The target is a peptidase S24/S26A/S26B/S26C domain-containing protein from an unclassified Porphyromonas, and the sequence shown may be just one domain of it.

Target sequence: MDTRLCRVLVLDNEVFFAQILKELETGKRVTIFAKGWSMLPMIWQERDTLLLAPLSVDSISLGRIVLVKLSDKRYVIHRIVKMDGEQLTLRGDGNPYQIELCTKSQVLAELVGVKRNGKMMMRGSKRWAIFEHLWPRHPLLRRALLRIYRRLNSISL

Starting binder sequence: QYTYRFSEKTGMYATYRVEDKGDYKILYLTIYKKYDKEPYNYRFEIPKEKWNKKYVGFFDFYDQ

In silico complex, binder last:
Amino acid sequence: MDTRLCRVLVLDNEVFFAQILKELETGKRVTIFAKGWSMLPMIWQERDTLLLAPLSVDSISLGRIVLVKLSDKRYVIHRIVKMDGEQLTLRGDGNPYQIELCTKSQVLAELVGVKRNGKMMMRGSKRWAIFEHLWPRHPLLRRALLRIYRRLNSISL
Amino acid sequence: QYTYRFSEKTGMYATYRVEDKGDYKILYLTIYKKYDKEPYNYRFEIPKEKWNKKYVGFFDFYDQ
């Protein structure tokens, strides 16, 4: 068995998430690596690690960030911004306008931590609360702030 | 599908090995991240029809 260097990982989504979900089913928290910019400014792709937890009784609540398999088979890790019975509205913090609709049964896990440069930000911390409660919801304001944030941090989309 | 590029620019690299079980392969992946003391270990069972040699390992510089 030769150990080799990996520059790019390409896996079928179902292969990847089946293993992640299998680990979550044992009651363990599972780390994955951030991909995409849809949770800016809270989460940076290719830098941050994401700590997923099995669902608890409070996981499906307004403001929580959840892993969901959408009906179009995409997997997203986005914030719950509206709840109406069994229906959830999700929006990435980096999306001024785009939302997703799903049901509670489509929720797979909760994001409970983000680690950057060796430092963990846990759900319930003051910094987490800033992203949860103070990151603007108004689309035009959010778009403006995201544009400024990306320019200051040299993020090209 | 799931695509992740490991960049020394972001302080990450990964190593892997593969076990061939005939009808499927087992991918053992270890990801190292700058500032994290412990590496991250993953095990994926990959059906033969979903395995693509060109997409695991060094694609742009070390084609296998």

Every structure and outcome here is a prediction model's judgment of the interface, and none was measured in a lab.

## Trial 1: G57V and F59V

With G57V and F59V, the binder was about as likely to bind, by the model, as the starting design, which remained the reference. Binder Gly57 had made no steady contact, and valine there only grazed target Cys6, Val8 and Leu9. Binder Phe59 had rested against target Val8, whereas the smaller Val59 merely brushed Leu5 and Arg7. The two changes may have offset each other, or neither may have mattered much.

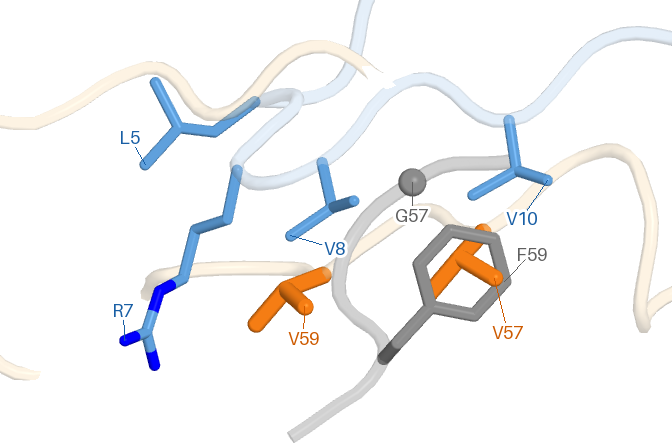
F59V and G57V near target Leu5, Arg7, Val8 and Val10, with the old binder laid onto the new pose, old side chains in gray, new ones in orange and target residues in blue. Only one of the repeated predictions is pictured each time, with dashes for its possible hydrogen bonds; the text goes by what most predictions agree on, which may be fewer bonds.

## Trial 2: V18A and F58Y

V18A and F58Y left the predicted chance of binding essentially unchanged, and neither was kept. Binder Val18 had only skimmed target Met1, as binder Phe58 had target Arg7, and their replacements made no steady contact. There was probably little to lose at either position.

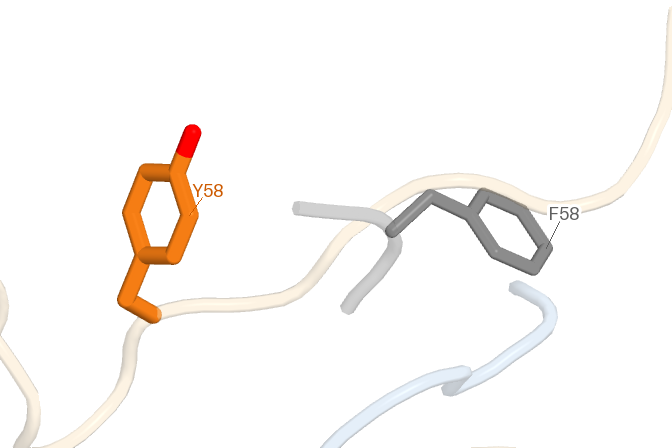
F58Y, with the old binder laid onto the new pose and no target residue close enough to be drawn.

## Trial 3: F44D

F44D made the binder far less likely to bind, by the model, and was dropped. Binder Phe44, in the fourth strand, had nestled against target Leu11, Phe16 and Gln19. With aspartate there, the model could no longer place the binder with confidence. Burying a carboxylate beside leucine and phenylalanine is costly, so this largely hydrophobic patch probably needs a nonpolar partner.

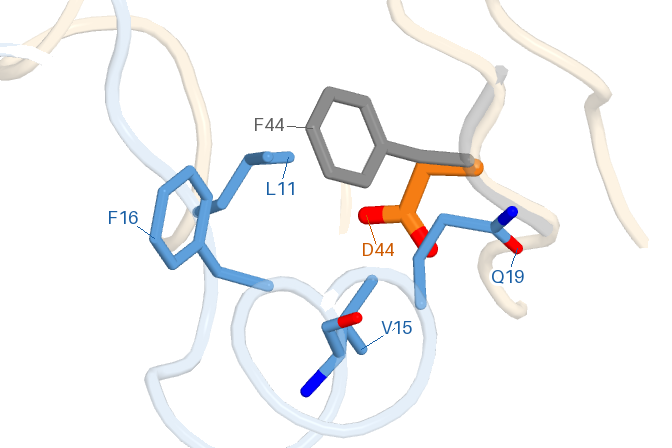
F44D near target Leu11, Val15, Phe16 and Gln19, with the variant laid onto the earlier design's pose.

## Trial 4: K33D

The model rated K33D about as likely to bind as the reference, which stayed in place. The binder's loop residue Lys33 had hydrogen-bonded to the backbone of target Arg47 and leaned on Thr49, and the shorter aspartate did neither. Elsewhere, binder Arg5 gained a salt bridge with target Glu46, which may have compensated.

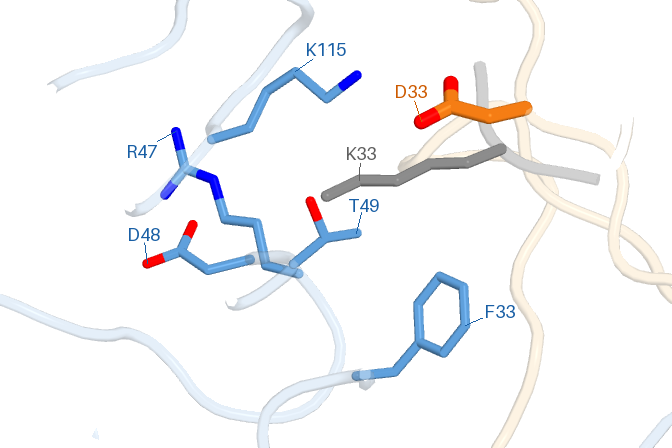
K33D with target Phe33, Arg47, Asp48, Thr49 and Lys115.

## Trial 5: Y42A and Y55G

Together, Y42A and Y55G left the binder less likely to bind, by the model, and were discarded. Binder Tyr42 had lain against target Ile20 and Phe33 while hydrogen-bonding to the backbone of Thr31. Binder Tyr55, in a loop, had covered target Val10. Neither small replacement held a steady contact. Lost aromatic surface is a plausible cause, though the trial could not apportion it between the edits.

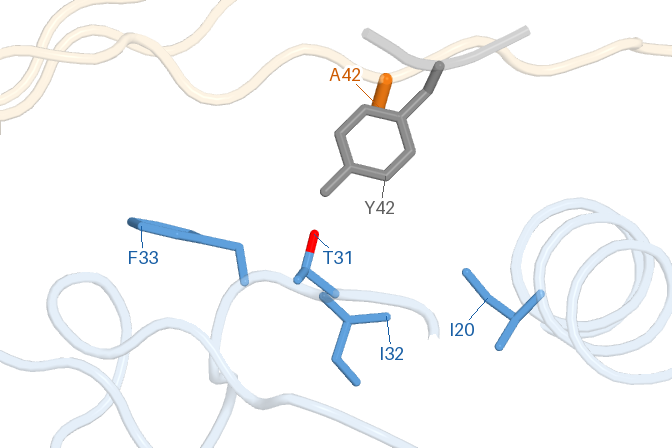
Y42A with target Ile20, Thr31, Ile32 and Phe33.

## Trial 6: A14L and F59Y

A14L and F59Y produced a design more likely to bind, by the model, and it became the reference. Binder Ala14 had met target Cys6 through backbone hydrogen bonding, while leucine made nonpolar contact with Cys6 and Leu9. Binder Tyr59 kept the old contact with target Val8, reached Val10, and paired its backbone with Arg7 and Val8. Both edits seemed to fit the binder more closely to this hydrophobic target strand, but this trial did not separate their effects.

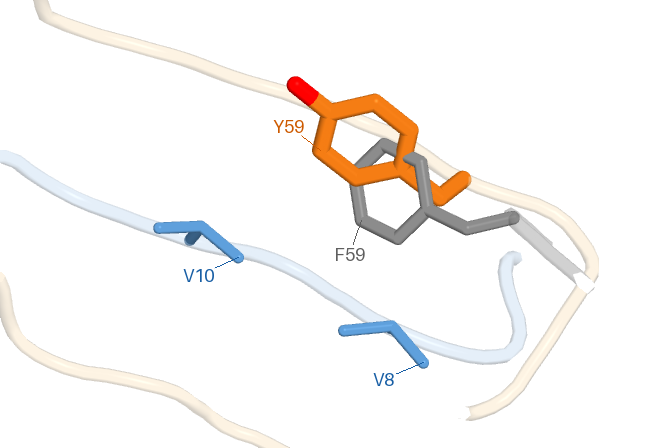
F59Y with target Val8 and Val10.

## Trial 7: Y55P

Y55P made no real difference to how likely the model thought binding was, so tyrosine stayed. In the new reference, binder Tyr55 paired its backbone with target Asp12 and lay against Asp12 and Val15. Proline, which has no backbone NH to donate, only grazed target Val10. Binder Lys50 and Val56 picked up a salt bridge and a close contact, respectively, with target Asp12, perhaps covering the loss.

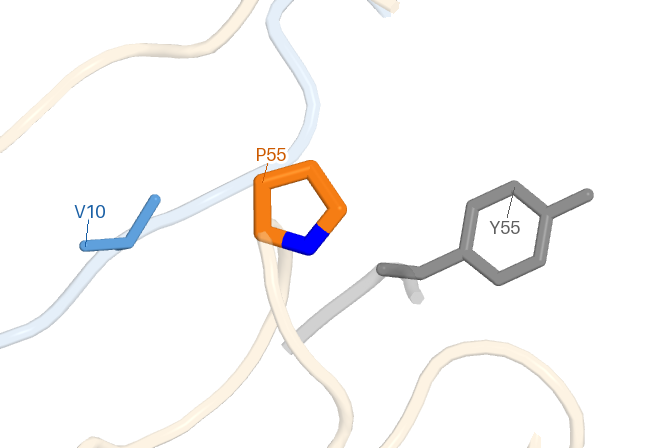
Y55P near target Val10, with the old binder laid onto the new pose.

## Trial 8: Y4R

By the model, Y4R was much less likely to bind, and it was set aside. Binder Tyr4, in the first strand, had paired its backbone with target Leu9 and set its ring among Leu9, Phe16 and Phe33. Arginine preserved the pairing, still touched target Phe33 and hydrogen-bonded to its backbone, but lost the nonpolar contacts with Leu9 and Phe16. A flexible, charged chain was apparently a poor substitute for a ring here.

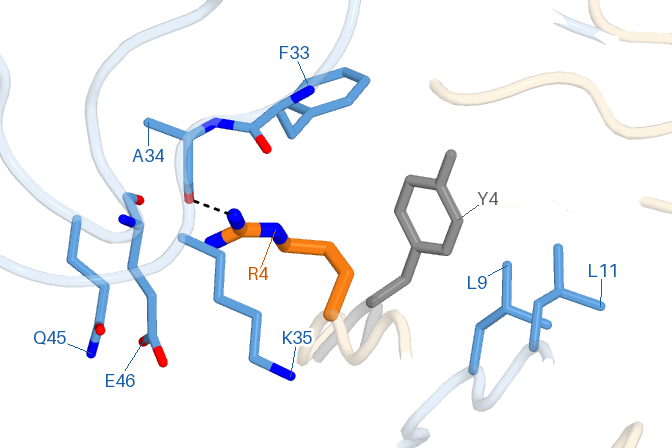
Y4R with target Leu9, Leu11, Phe33, Ala34, Lys35, Gln45 and Glu46.

## Trial 9: Y16K and Y62I

The pair Y16K and Y62I lowered the predicted likelihood of binding and was not kept. Binder Tyr16 had paired its backbone with target Arg4 and rested on Arg4 and Cys6. Binder Tyr62 had lain along target Arg7 and hydrogen-bonded to it. Both positions lost steady contact, and the binder shifted on the target. Lysine may have been unwelcome beside an arginine, but either lost ring could have been responsible.

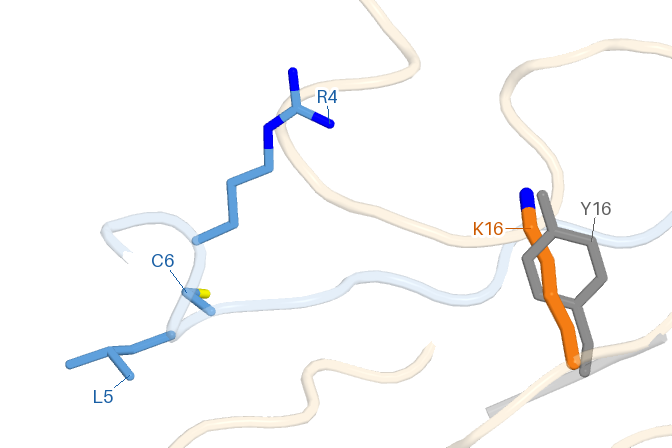
Y16K with target Arg4, Leu5 and Cys6.

## Trial 10: F61Y

With F61Y, the binder was more likely to bind, by the model, and the edit was carried forward. Phe61, in a binder loop, had only brushed target Arg7 and Val8, whereas tyrosine settled against Arg7. Binder Gln1 also gained a hydrogen bond to target Asp12. An aromatic ring with a polar hydroxyl may suit the surroundings of an arginine better than a wholly nonpolar one.

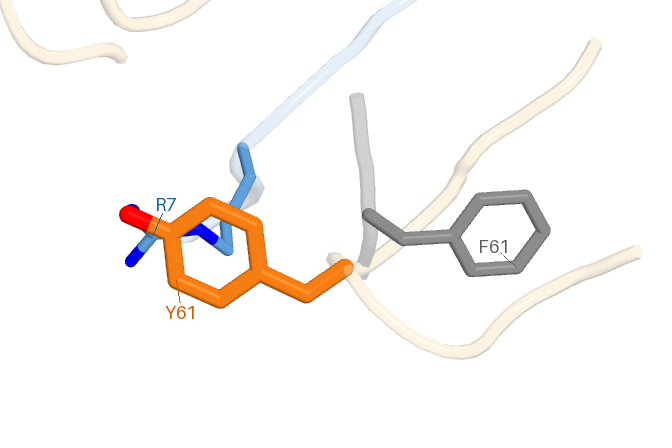
F61Y with target Arg7.

## Trial 11: M12I and L29M

The model judged the design with M12I and L29M less likely to bind, so the reference stood. Binder Met12 had reached from a loop to target Phe33, but the shorter, branched isoleucine only skimmed Phe33 and Glu46. Binder position 29 touched target Leu9 before and after. Binder Tyr42 also lost contact with target Phe33, suggesting that poorer coverage of that ring contributed, though neither edit was tested alone.

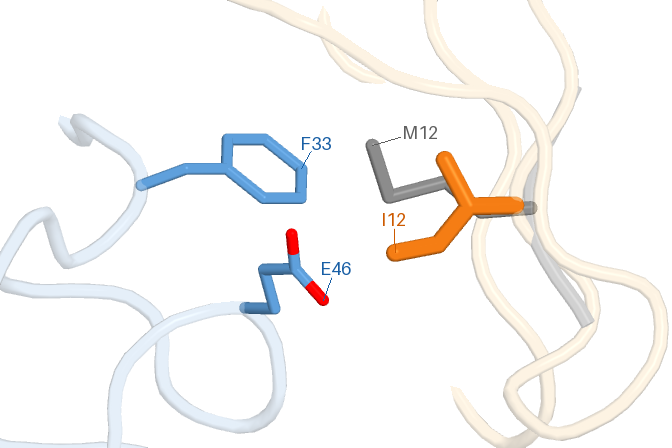
M12I with target Phe33 and Glu46.

## Trial 12: R43H

R43H came out level with the reference in predicted likelihood of binding and was not adopted. Binder Arg43 had hydrogen-bonded to target Gln19 through its backbone. Histidine also hydrogen-bonded to Gln19 and rested against it, so one polar arrangement seemed to serve as well as the other.

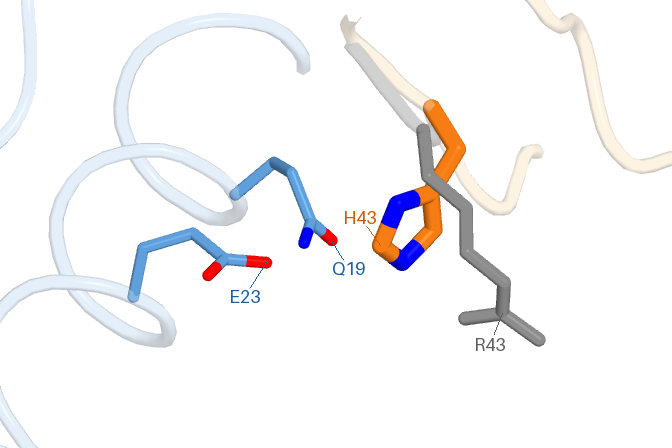
R43H with target Gln19 and Glu23.

## Trial 13: K9V and L29E

K9V with L29E gave a binder less likely to bind, by the model, and both were dropped. Lys9, in a binder loop, had formed a salt bridge with target Glu46, which valine could not replace. Binder Glu29 still touched target Leu9, but brought a charge to a hydrophobic contact. Either change could have been costly.

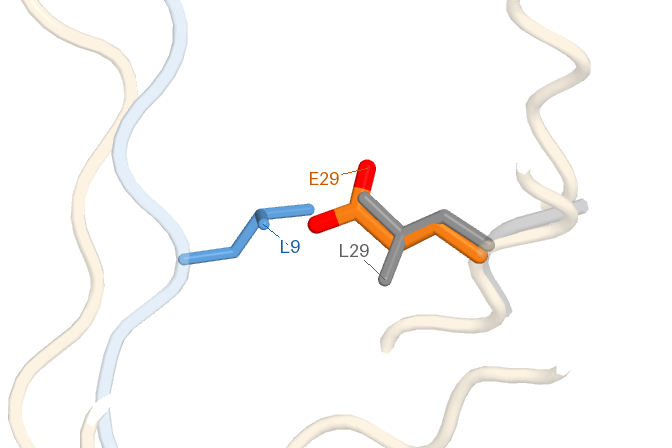
L29E with target Leu9.

## Trial 14: Y4K

Binding was less likely with Y4K, by the model, and tyrosine was retained. In this reference, binder Tyr4 sat farther along the target strand than in trial 8. It paired with target Leu11, lay against Phe16 and Lys35, and hydrogen-bonded to Asn13 and the backbone of Phe33. Lysine paired with target Leu9 instead and hydrogen-bonded to the backbone of Ala34, but replaced none of the ring's packing. As with arginine, losing the ring beside target Phe16 was a likely cause.

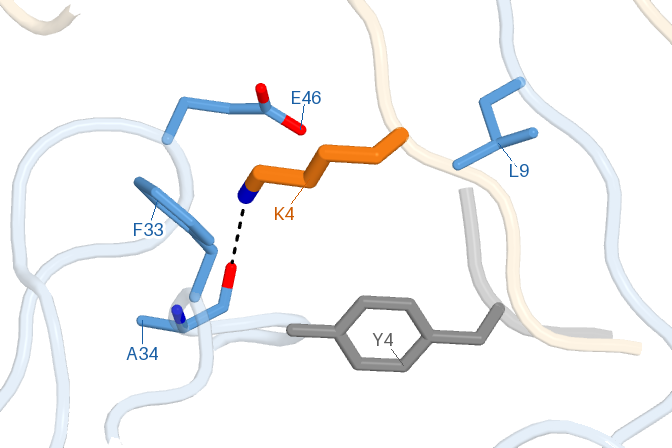
Y4K near target Leu9, Phe33, Ala34 and Glu46, with the old binder laid onto the new pose.

## Trial 15: D36F and V56I

D36F and V56I made the design far less likely to bind, by the model, and were rejected. Binder Asp36 had formed a salt bridge from its loop to target Lys115. Phenylalanine turned to target Phe33 instead, and nearby binder Lys33 lost its contacts with target Phe33 and Thr49. Binder position 56 stayed against target Leu11. The contacts pointed toward the disturbed loop, although a cost from the bulkier Ile56 could not be excluded.

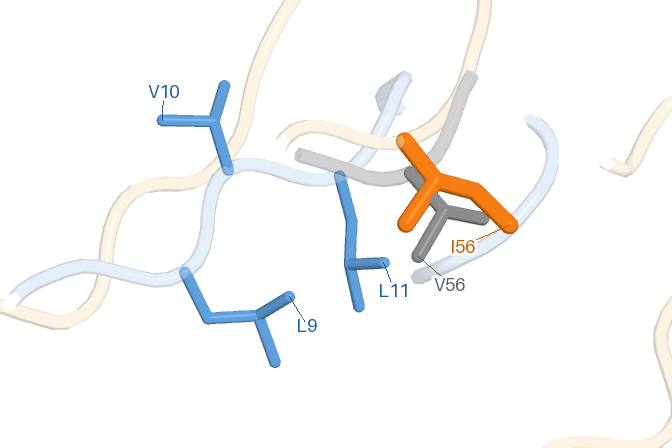
V56I with target Leu9, Val10 and Leu11.

## Trial 16: I46W

The predicted chance of binding fell sharply with I46W, which was not kept. Binder Ile46 had rested on target Val15, and tryptophan touched both Val15 and Leu11. However, binder Phe6 lost target Phe16, and binder Arg5 lost its backbone hydrogen bond to target Lys35. The large ring may have crowded the site and unsettled the binder's first strand.

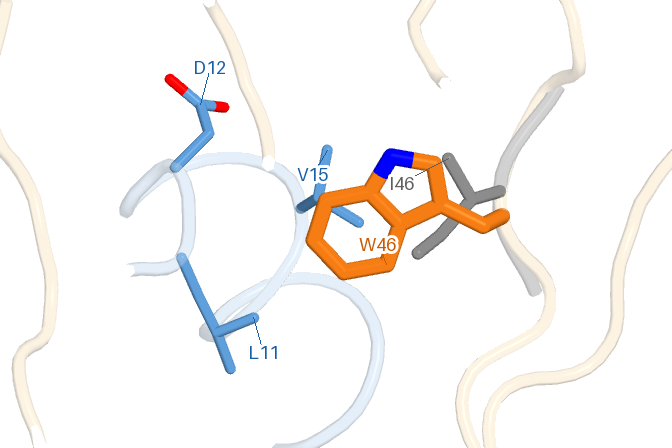
I46W with target Leu11, Asp12 and Val15.

## Trial 17: I31V

After I31V, the binder was more likely to bind, by the model, and this design became the reference. Binder position 31, in the third strand, touched target Phe33 with either side chain, while binder Leu14 gained contact with target Val8. Removing a methyl group may have eased the fit, but the contacts did not clearly explain the gain.

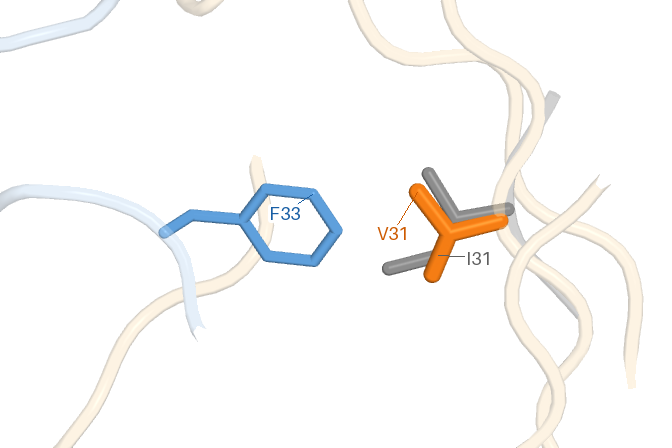
I31V with target Phe33.

## Trial 18: L14V

L14V was less likely to bind than the reference, by the model, so leucine stayed. Binder Leu14 had paired its backbone with target Cys6 and pressed its side chain against Cys6 and Val8. Valine kept only the pairing. Leucine's longer reach appeared to matter, consistent with A14L having contributed in trial 6.

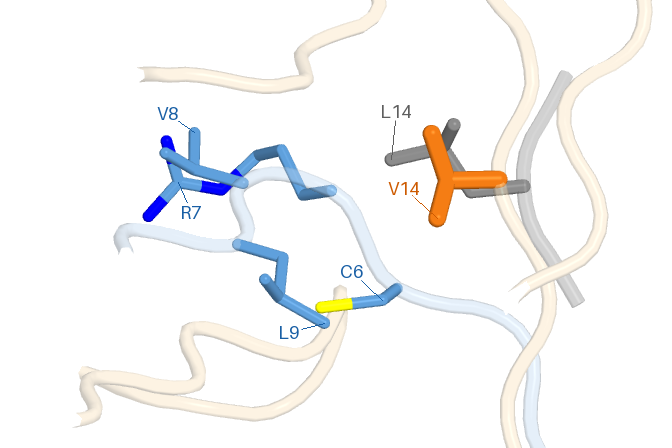
L14V with target Cys6, Arg7, Val8 and Leu9.

## Trial 19: T3N

With T3N, the model found binding neither clearly more nor less likely, and the reference was unchanged. Binder Thr3 had touched target Val10 and Leu11, and asparagine retained only Val10. The lost contact was probably a minor one.

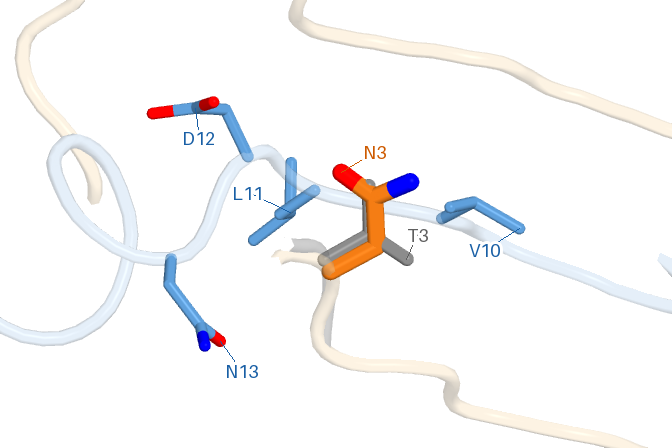
T3N with target Val10, Leu11, Asp12 and Asn13.

## What the predictions favor

The best design came from trial 17 and carried A14L, I31V, F59Y and F61Y. By the model, it was far more likely to bind than the starting design, and its interface was predicted with confidence.

Final binder sequence: QYTYRFSEKTGMYLTYRVEDKGDYKILYLTVYKKYDKEPYNYRFEIPKEKWNKKYVGFYDYYDQ

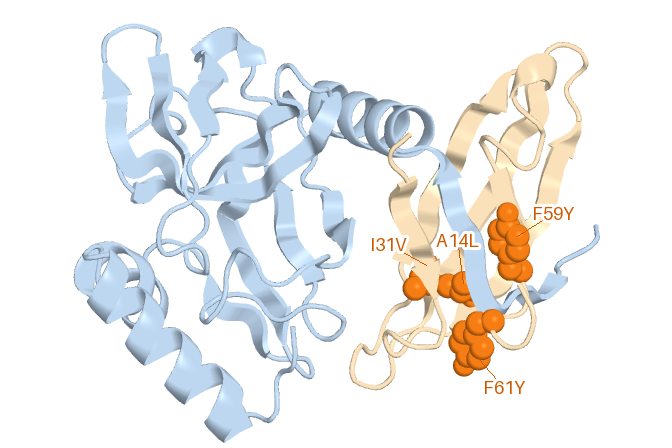
The whole final complex, with the target in pale blue, the binder in pale orange and the side chains that differ from the start as orange spheres.

The predictions favored a binder that paired its backbone with the target stretch from Arg4 to Asn13 and covered the hydrophobic surface around target Leu9, Leu11, Phe16 and Phe33. Single edits gave the clearest guidance: aromatic rings at binder positions 4 and 44 beside target Phe16, leucine at 14 to reach target Cys6 and Val8, and tyrosine at 61 beside target Arg7. Moderate aliphatic side chains were preferred at binder position 46, with isoleucine against target Val15, and at 31, with valine against target Phe33.

Paired edits gave less certain support for binder Tyr16, Tyr42, Tyr59 and Tyr62, for Met12 and Leu29, and for the salt bridges from binder Lys9 to target Glu46 and from binder Asp36 to target Lys115. Binder positions 3, 33, 43 and 55 tolerated the single substitutions tried. The predictions argued most clearly against a charge at binder position 4 or 44, a shorter side chain at 14, and a bulky ring at 46.